# Fitting an antibody to a Mycolicibacterium regulatory protein

An arginine on a helix marks this site, offering both a charged tip for hydrogen bonds and a long stem to pack against. It belongs to the target, a putative transcriptional regulatory protein from Mycolicibacterium. The binder is an antibody Fv with a heavy chain (HC) and a light chain (LC).

Target sequence: MGPTKSAVVDRLAGNVLRLARLERGMTQRELADVAGVAQSTIARIESGARQPSLPLLARVLAAIDLEMRICLVALRRTRRCARRD

Starting design: VH: QVQLQESGPGLVKPSETLSLTCTVSGGSISRGIWSWIRQPPGKGLEWIGYIIVGEEAEYNPSLKSRVTISVDTAKNQFSLNLNSVTAADTAVYYCAREGRISRGRRRSVTGMGVWGQGTPVTVSS VL: DIVMTQSPLSLPVTPGEPASMSCRSSQSLYLPGLGQRLDWYLQKPGQSPQLLIYLASNRASGVSDRFSGSGSGTNFTLKISRVEAEDVGVYYCMQSLQFPYTFGPGTKVDIK

Co-folded model of the target and the binder:
């Protein structure tokens, strides 16, 4: 598995949030209410119009019972991440 | 059990607005992901966008400046408006439902399991 | 946009024999915990598309167990264990990871 391309990372937060929310059957409004943010914030993150900060993304994911974990790996080596989201 | 039926004019003049309606029966429009897809003659499928009741619609960027998808919950319908059409917009237009069985906090999205029969639209002078 | 490609574009088949076709994406369709965001559709001549497989490997309701999907990441396969005449049509893969959702160009299955 090669290194993650920048273009993939640009859309990752929005794709994850949208799919995780839909899999839990939540509307954007419901998620926004639980996370304590505006609905428009959820919509912009999901569409890719806004890149969320890591703290914001973590808070929103926590509202749907998900924990964000981050691993750093060397670019020229395959390295297992202990956990995947 | 859910059934979808597209309706609207089959012929639209260039520069005018294409307006289509999808009528949902056998289920509530408040439950589902409601999509529009089109297929030009002899060509493949192009996703136009979708809407979920209570949310902003999502659109293919290639069409975003010209397209609006909306819902009328009282009529159990959702609609497509495509402005400023050209011959390139000639296609069969389908509505579809992406399914999900919700209960509690967990369910799988099942893809577009229900489609309308499609309505051909020709853009011609 | 995620580009979807399919091969072969034309697949002549003999009834009773197996058939296989592939779909590739320009980036991984996998999200941990959320699966492989790849669906398969069949459009029979003169008909609307119908869902065959969702999330790479799950058959839709009412779909024959002759159809199976597999694959991960960027490479996916649809197999028909024993082709029947009613299987004629165009098979499309579609990714639902990222807007806009995009279809592959289709594999046209015809009887030889």
């Amino acid at each position: 598995m090669g290194p993650t391309k920048s273009a993939v990372v640009d859309r990752l937060a929005g794709n994850v949030l949208r799919l995780a929310r839909l899999e839990r059957g939540m509307t954007q409004r419901e998620l926004a209410d639980v996370a304590g943010v505006a609905q428009s914030t959820i919509a912009r993150i999901e569409s890719g119009a806004r890149q969320p900060s890591l703290p914001l993304l973590a808070r929103v994911l926590a509202a749907i019972d998900l924990e964000m974990r981050i691993c750093l790996v060397a670019l020229r080596r395959t390295r297992r991440c202990a956990r995947r989201d | 059990q859910v059934q979808l039926q597209e309706s609207g004019p089959g012929l639209v003049k260039p520069s005018e607005t294409l307006s289509l309606t999808c009528t949902v029966s056998g289920g509530s429009i408040s439950r589902g992901i409601w999509s529009w897809i089109r297929q030009p003659p002899g060509k493949g499928l192009e996703w136009i966008g979708y809407i979920i009741v209570g949310e902003e619609a999502e659109y293919n960027p290639s069409l975003k400046s010209r397209v609006t998808i909306s819902v009328d919950t009282a009529k159990n319908q959702f609609s497509l408006n495509l402005n400023s059409v050209t011959a390139a917009d000639t296609a069969v237009y389908y509505c579809a439902r992406e399914g999900r069985i919700s209960r509690g906090r967990r369910r799988s999205v099942t893809g577009m399991g229900v489609w309308g029969q499609g309505t051909p639209v020709t853009v011609s002078s | 946009d995620i580009v979807m490609t399919q091969s072969p574009l034309s697949l002549p088949v003999t009834p009773g024999e197996p058939a296989s076709m592939s779909c590739r994406s320009s980036q991984s369709l996998y999200l941990p915990g959320l699966g492989q965001r790849l669906d398969w559709y069949l459009q029979k001549p003169g008909q609307s598309p119908q869902l065959l497989i969702y999330l790479a490997s799950n058959r839709a309701s009412g779909v024959s167990d002759r159809f199976s999907g597999s694959g991960s990441g960027t490479n996916f396969t649809l197999k028909i264990s024993r082709v029947e005449a009613e299987d004629v049509g165009v098979y499309y893969c579609m990714q639902s990871l990222q807007f806009p959702y995009t279809f592959g160009p289709g594999t046209k299955v015809d009887i030889k």

All structures and outcomes here are computed predictions, and none has been tested at the bench. Binder residues carry HC or LC and are numbered sequentially along each chain, without an antibody numbering scheme.

At the start, CDR-L3 meets that arginine, target Arg18, along with Arg11 and Asn15. CDR-L1 covers target Val8, Val16, Leu19 and Glu23, while the HC reaches Arg21, Leu22, Thr27, Gln28 and Gln39. Each mutant is made from and compared with the reference, the best design so far.

## LC Leu34Trp

Problem: Is LC Leu34Trp, in CDR-L1, bad news for binding?

Solution: Yes, predicted binding suffers badly. The leucine rests against target Leu19 and Glu23, whereas the tryptophan mutant cannot be placed reliably. Its bulky double ring may be too large to lie against this stretch of helix. Leucine stays.

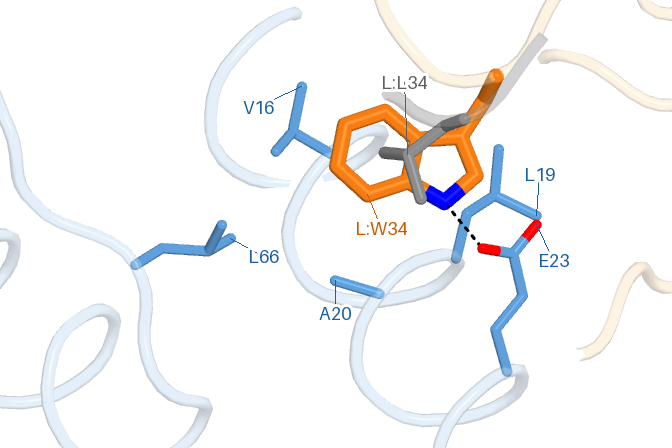
LC Leu34Trp, with the old side chain in gray, the new one in orange, and target residues including Val16, Leu19, Ala20 and Glu23 in blue. In every panel, a dashed line is a polar contact in that particular model; the description keeps to bonds found in a majority of the models.

## HC Glu55Lys

Problem: Suppose CDR-H2 carries HC Glu55Lys. Does the antibody become a poorer binder?

Solution: Yes, it is predicted to be poorer. The glutamate forms a salt bridge with target Arg21, lies against Thr27 and Gln28, and hydrogen-bonds to the Gln28 backbone. With lysine, the binding geometry becomes uncertain. A positive charge probably repels Arg21, and the lysine tip cannot accept a hydrogen bond. The replacement is dropped.

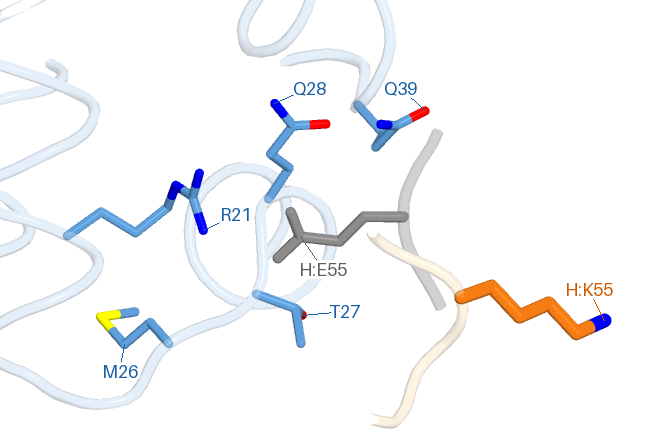
HC Glu55Lys with target Arg21, Thr27, Gln28 and Gln39.

## LC Leu97Thr

Problem: Does LC Leu97Thr, in CDR-L3, improve binding, or is it a liability?

Solution: It is a serious liability in the prediction. The leucine leans on target Asn15 while its backbone hydrogen-bonds to Arg18. No dependable arrangement emerges with threonine. Being shorter, more polar and branched next to the backbone, it may lose packing or disturb the loop's shape. The reference stands.

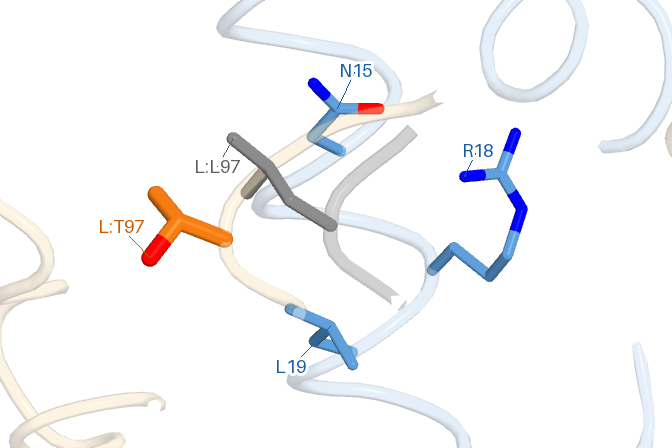
LC Leu97Thr with target Asn15, Arg18 and Leu19.

## LC Leu97Ser

Problem: Would LC Leu97Ser hurt how the antibody sticks to the target?

Solution: Yes, it is predicted to hurt a great deal. The leucine's contacts with target Asn15 and Arg18 again give way to an uncertain complex. Serine is unbranched, so branching cannot explain both results. More likely, this loop needs nonpolar bulk that neither small alcohol supplies. Leucine is kept.

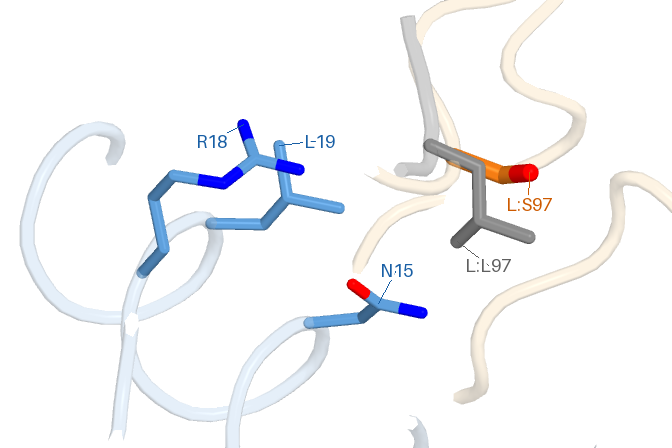
LC Leu97Ser, laid onto the earlier design's pose, with target Asn15, Arg18 and Leu19.

## LC Phe99Leu

Problem: Does LC Phe99Leu, in CDR-L3, spell bad news for binding?

Solution: No, good news: predicted binding rises, and this mutant becomes the reference. Like phenylalanine, leucine lies against target Arg18 and makes a backbone hydrogen bond to Arg11. Elsewhere, LC Tyr101 loses its hydrogen bond to Arg18, and HC Glu55 its packing against target Gln28. A smaller, more flexible side chain may fit the arginine more comfortably, but the contacts do not explain the gain.

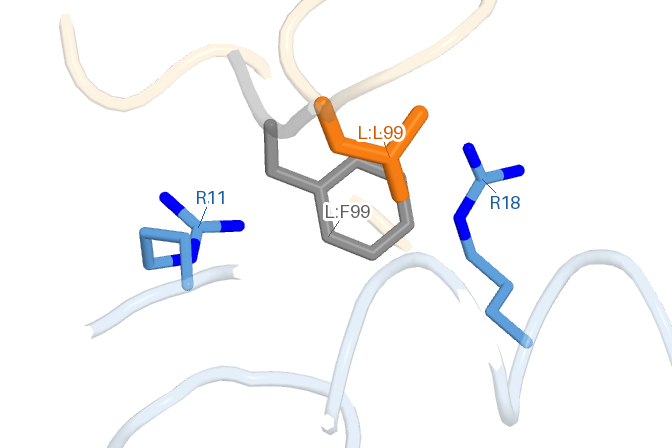
LC Phe99Leu with target Arg11 and Arg18.

## LC Pro32Ile

Problem: Suppose LC Pro32Ile is present in CDR-L1. Is the result a poorer binder?

Solution: Yes, a poorer one is expected. Proline has no lasting contact with the target, and isoleucine only grazes Cys81 near the target's C terminus. Proline's ring restricts the backbone, so it may help hold the neighboring LC Leu31 and LC Leu34 in position. It stays.

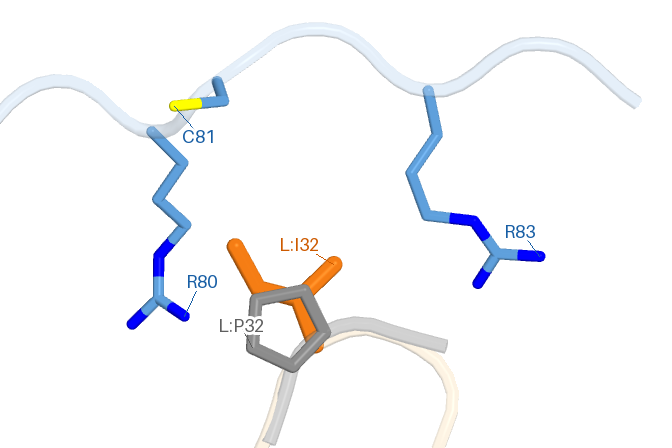
LC Pro32Ile with target Arg80, Cys81 and Arg83.

## HC Val109Leu

Problem: Is HC Val109Leu, in CDR-H3, an improvement or a liability?

Solution: It improves predicted binding and joins LC Phe99Leu in the reference. Valine touches target Leu22, while the longer leucine reaches Glu23 too. HC Arg100 now packs against target Arg24, and HC Arg107 against Glu23 and Arg24, although LC Leu99 loses its backbone hydrogen bond to target Arg11. The extra reach seems to seat CDR-H3 more fully on the end of the helix.

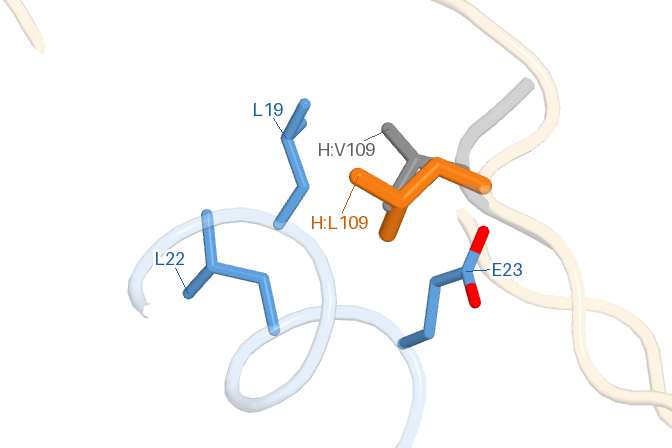
HC Val109Leu with target Leu19, Leu22 and Glu23.

## LC Leu99Arg

Problem: Would LC Leu99Arg weaken the antibody's hold on the target?

Solution: Yes, the modelled hold weakens. Arginine keeps the leucine's packing against target Arg18 and adds a hydrogen bond to the Glu46 backbone, but it also brings positive charge close to Arg18. LC Tyr101 regains its bond to Arg18, packing on target Asn15 passes from LC Gln98 to LC Leu97, and HC Arg100 leaves target Arg24. Repulsion plausibly outweighs the added hydrogen bonds. Leucine remains.

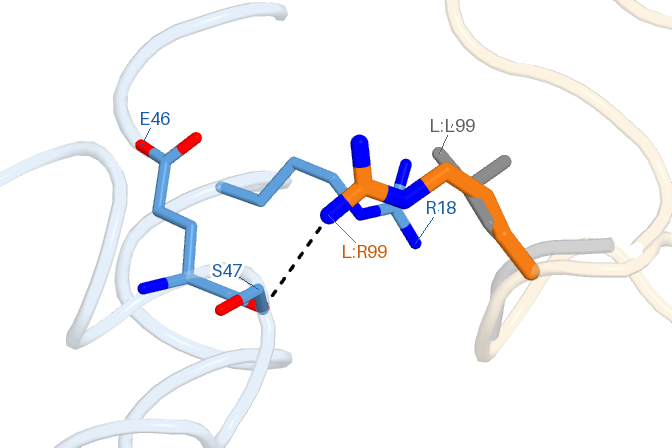
LC Leu99Arg with target Arg18, Glu46 and Ser47.

## HC Ile52Thr

Problem: Is HC Ile52Thr, in CDR-H2, bad news for binding?

Solution: No, the prediction is neutral. Isoleucine brushes target Leu22 and Thr27, and threonine brushes only Leu22, so there seems little direct packing to lose. The salt bridge from HC Glu55 to target Arg21 also disappears, as does a contact between LC Leu34 and target Ala20. Why these losses cost so little is unclear. The reference is unchanged.

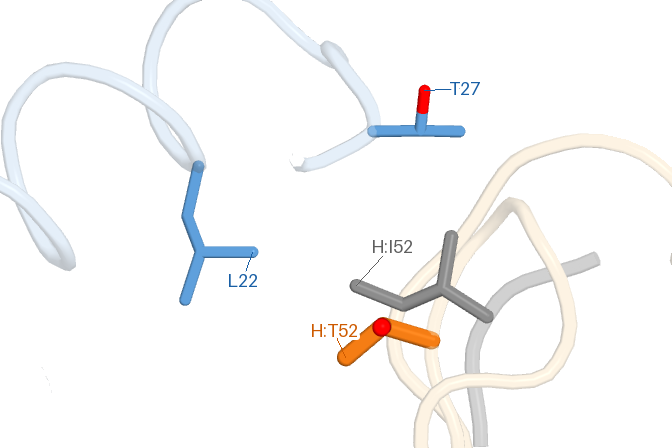
HC Ile52Thr with target Leu22 and Thr27.

## HC Tyr50Trp

Problem: Suppose CDR-H2 takes HC Tyr50Trp. Does the antibody bind less well?

Solution: No, it is predicted to bind about as well as before. Tyrosine hydrogen-bonds to target Arg18, whereas tryptophan lies against Arg18 and Leu22. Exchanging a polar bond for broader packing appears to be an even trade. Tyrosine is retained.

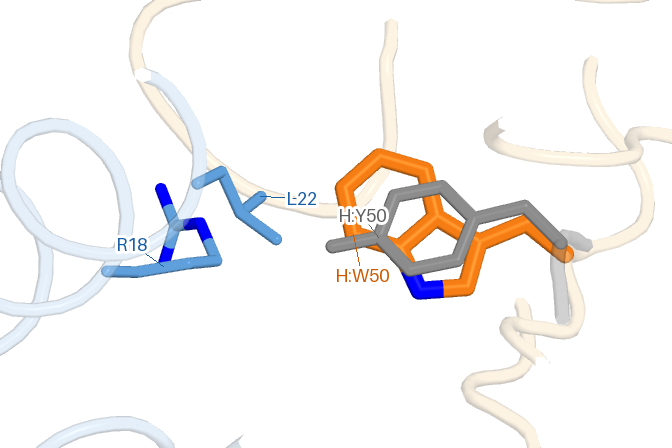
HC Tyr50Trp with target Arg18 and Leu22.

## LC Tyr30Phe

Problem: Does LC Tyr30Phe, in CDR-L1, help binding or hinder it?

Solution: Neither, as computed binding is about the same. Neither ring keeps up contact with the target, so the hydroxyl that is removed probably has no role at the interface. The replacement is not carried forward.

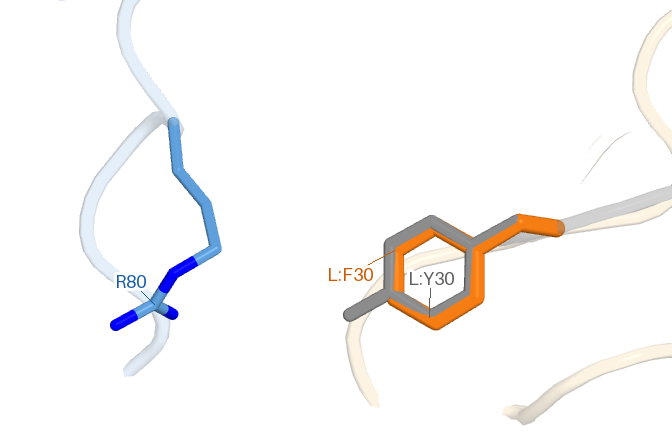
LC Tyr30Phe with target Arg80.

## HC Ile33Pro

Problem: Would HC Ile33Pro, in CDR-H1, hurt how the antibody sticks?

Solution: No, no real effect is expected. Proline's nonpolar ring meets target Leu22 as isoleucine does, which may be all this position requires. HC Arg31 gains a hydrogen bond to the target Gly25 backbone and a salt bridge with Glu30, while LC Leu34 loses touch with target Ala20. The new polar contacts bring no net advantage, and isoleucine stays.

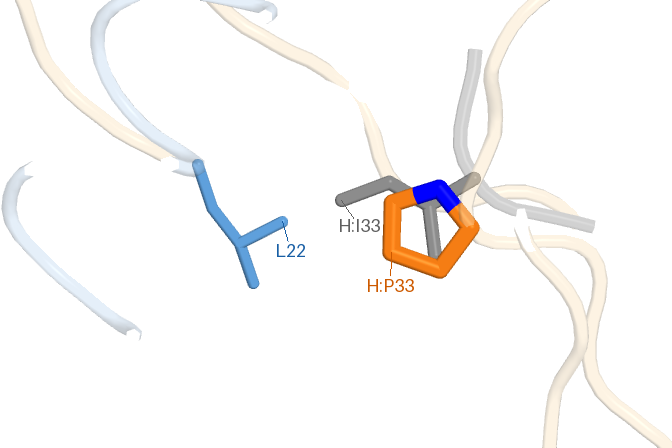
HC Ile33Pro with target Leu22.

## HC Glu55Asp

Problem: Is HC Glu55Asp bad news for binding?

Solution: No, predicted binding improves, making this mutant the reference. Aspartate keeps the salt bridge with target Arg21, the packing against Thr27 and Gln28, and the hydrogen bond to the Gln28 backbone. Elsewhere, LC Leu34 loses its contact with target Ala20. No new contact accounts for the gain, but the shorter acid may give up less freedom of movement to make the same interactions.

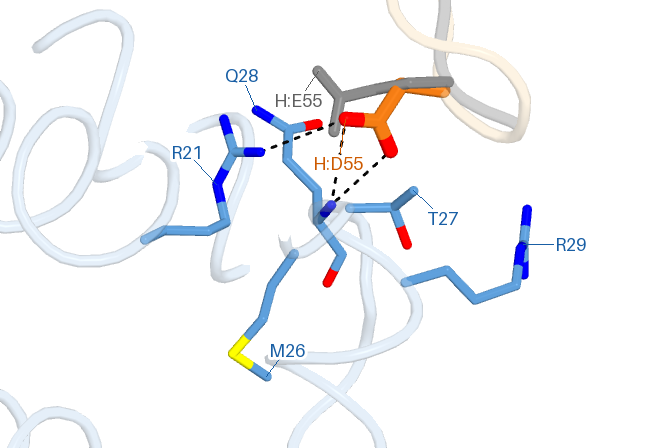
HC Glu55Asp with target Arg21, Thr27, Gln28 and Arg29.

## HC Ile52Phe

Problem: Suppose HC Ile52Phe is introduced. Does that make a poorer binder?

Solution: No, the prediction is about as good as before. Where isoleucine skims target Arg21, Leu22 and Thr27, phenylalanine settles against Leu22, Gly25, Met26 and Thr27. HC Tyr50 gains a hydrogen bond to target Arg18 as LC Ser96 loses one. LC Leu31 and LC Leu34 gain packing, while HC Asp55 and HC Arg107 lose some. These shifts may cancel out, and isoleucine is kept.

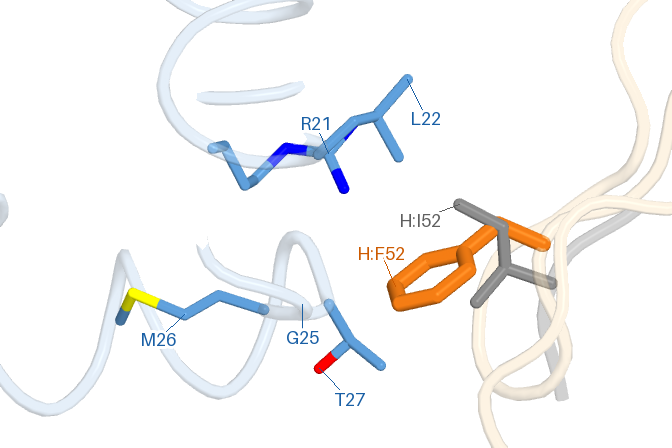
HC Ile52Phe with target Arg21, Leu22, Gly25, Met26 and Thr27.

## LC Leu34Phe

Problem: Does LC Leu34Phe improve binding, or is it a liability?

Solution: Neither, since it is predicted to be neutral. In this reference, leucine covers target Val16 and Leu19. Phenylalanine adds Ala20 and Glu23, and LC Leu31 picks up target Asn15. A single ring apparently fits where tryptophan's double ring does not, though the two mutants come from different references. Leucine remains.

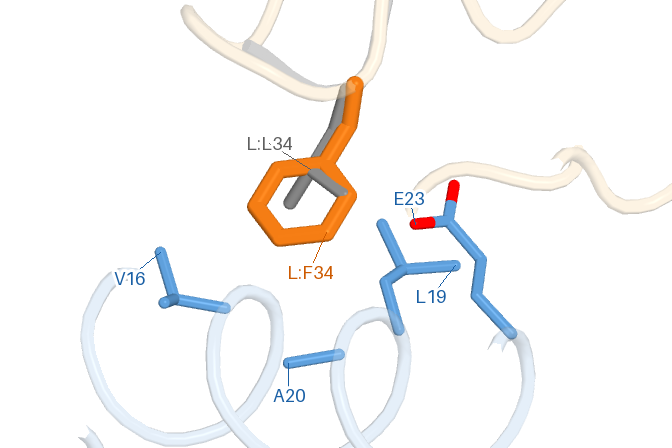
LC Leu34Phe with target Val16, Leu19, Ala20 and Glu23.

## HC Ser108Tyr

Problem: Would HC Ser108Tyr, in CDR-H3, loosen the antibody's grip?

Solution: No, little change is predicted. Serine and tyrosine both just skim target Glu23. HC Arg100 loses packing against target Arg24 and HC Arg107 against Glu23, but the charge of HC Arg107 also no longer sits near Arg24. Reduced repulsion may offset the lost packing. Serine stays.

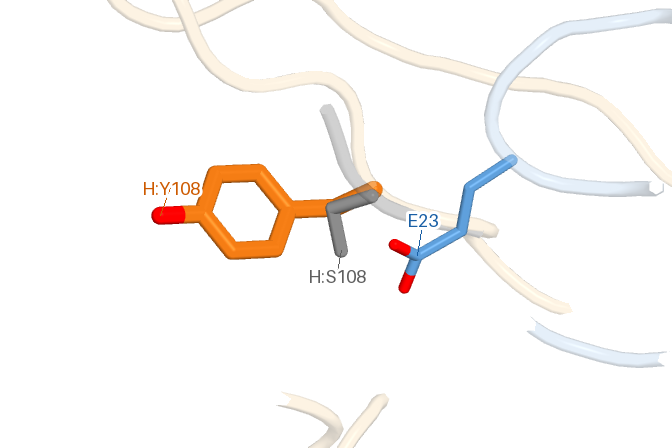
HC Ser108Tyr with target Glu23.

## The final design and what this target wants

The best design carries HC Glu55Asp/Val109Leu and LC Phe99Leu. It is predicted to bind far better than the start, and its interface is modelled with confidence.

Final sequence: VH: QVQLQESGPGLVKPSETLSLTCTVSGGSISRGIWSWIRQPPGKGLEWIGYIIVGDEAEYNPSLKSRVTISVDTAKNQFSLNLNSVTAADTAVYYCAREGRISRGRRRSLTGMGVWGQGTPVTVSS VL: DIVMTQSPLSLPVTPGEPASMSCRSSQSLYLPGLGQRLDWYLQKPGQSPQLLIYLASNRASGVSDRFSGSGSGTNFTLKISRVEAEDVGVYYCMQSLQLPYTFGPGTKVDIK

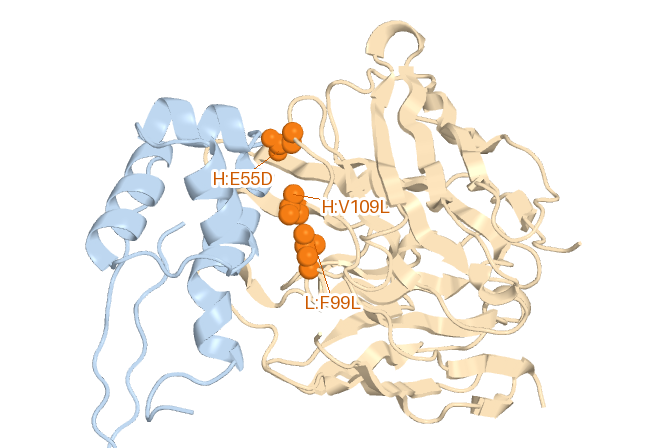
The whole final complex, with the target in pale blue, the binder in pale orange, and the side chains changed by HC Glu55Asp/Val109Leu and LC Phe99Leu as orange spheres.

The predictions favor medium-sized nonpolar side chains along the target helix: leucine at HC 109 against Leu22 and Glu23, leucine at LC 99 against Arg18, and leucine or phenylalanine at LC 34 over Val16 and Leu19. They also favor keeping LC Leu97, whose backbone bonds to Arg18, and LC Pro32, both perhaps for loop shape.

At HC 55 they favor an acid, preferably aspartate, facing target Arg21 and the Gln28 backbone. LC Arg37 pairs with target Glu23 and LC Gln98 bonds to target Asn15, though no mutant tests either position.

They disfavor positive charge at HC 55 or LC 99, beside the target's arginines, as well as small polar residues at LC 97 and tryptophan at LC 34. Larger side chains at HC 50, HC 52 and HC 108 are tolerated without predicted benefit, so added bulk or contact alone is a poor reason to choose a replacement.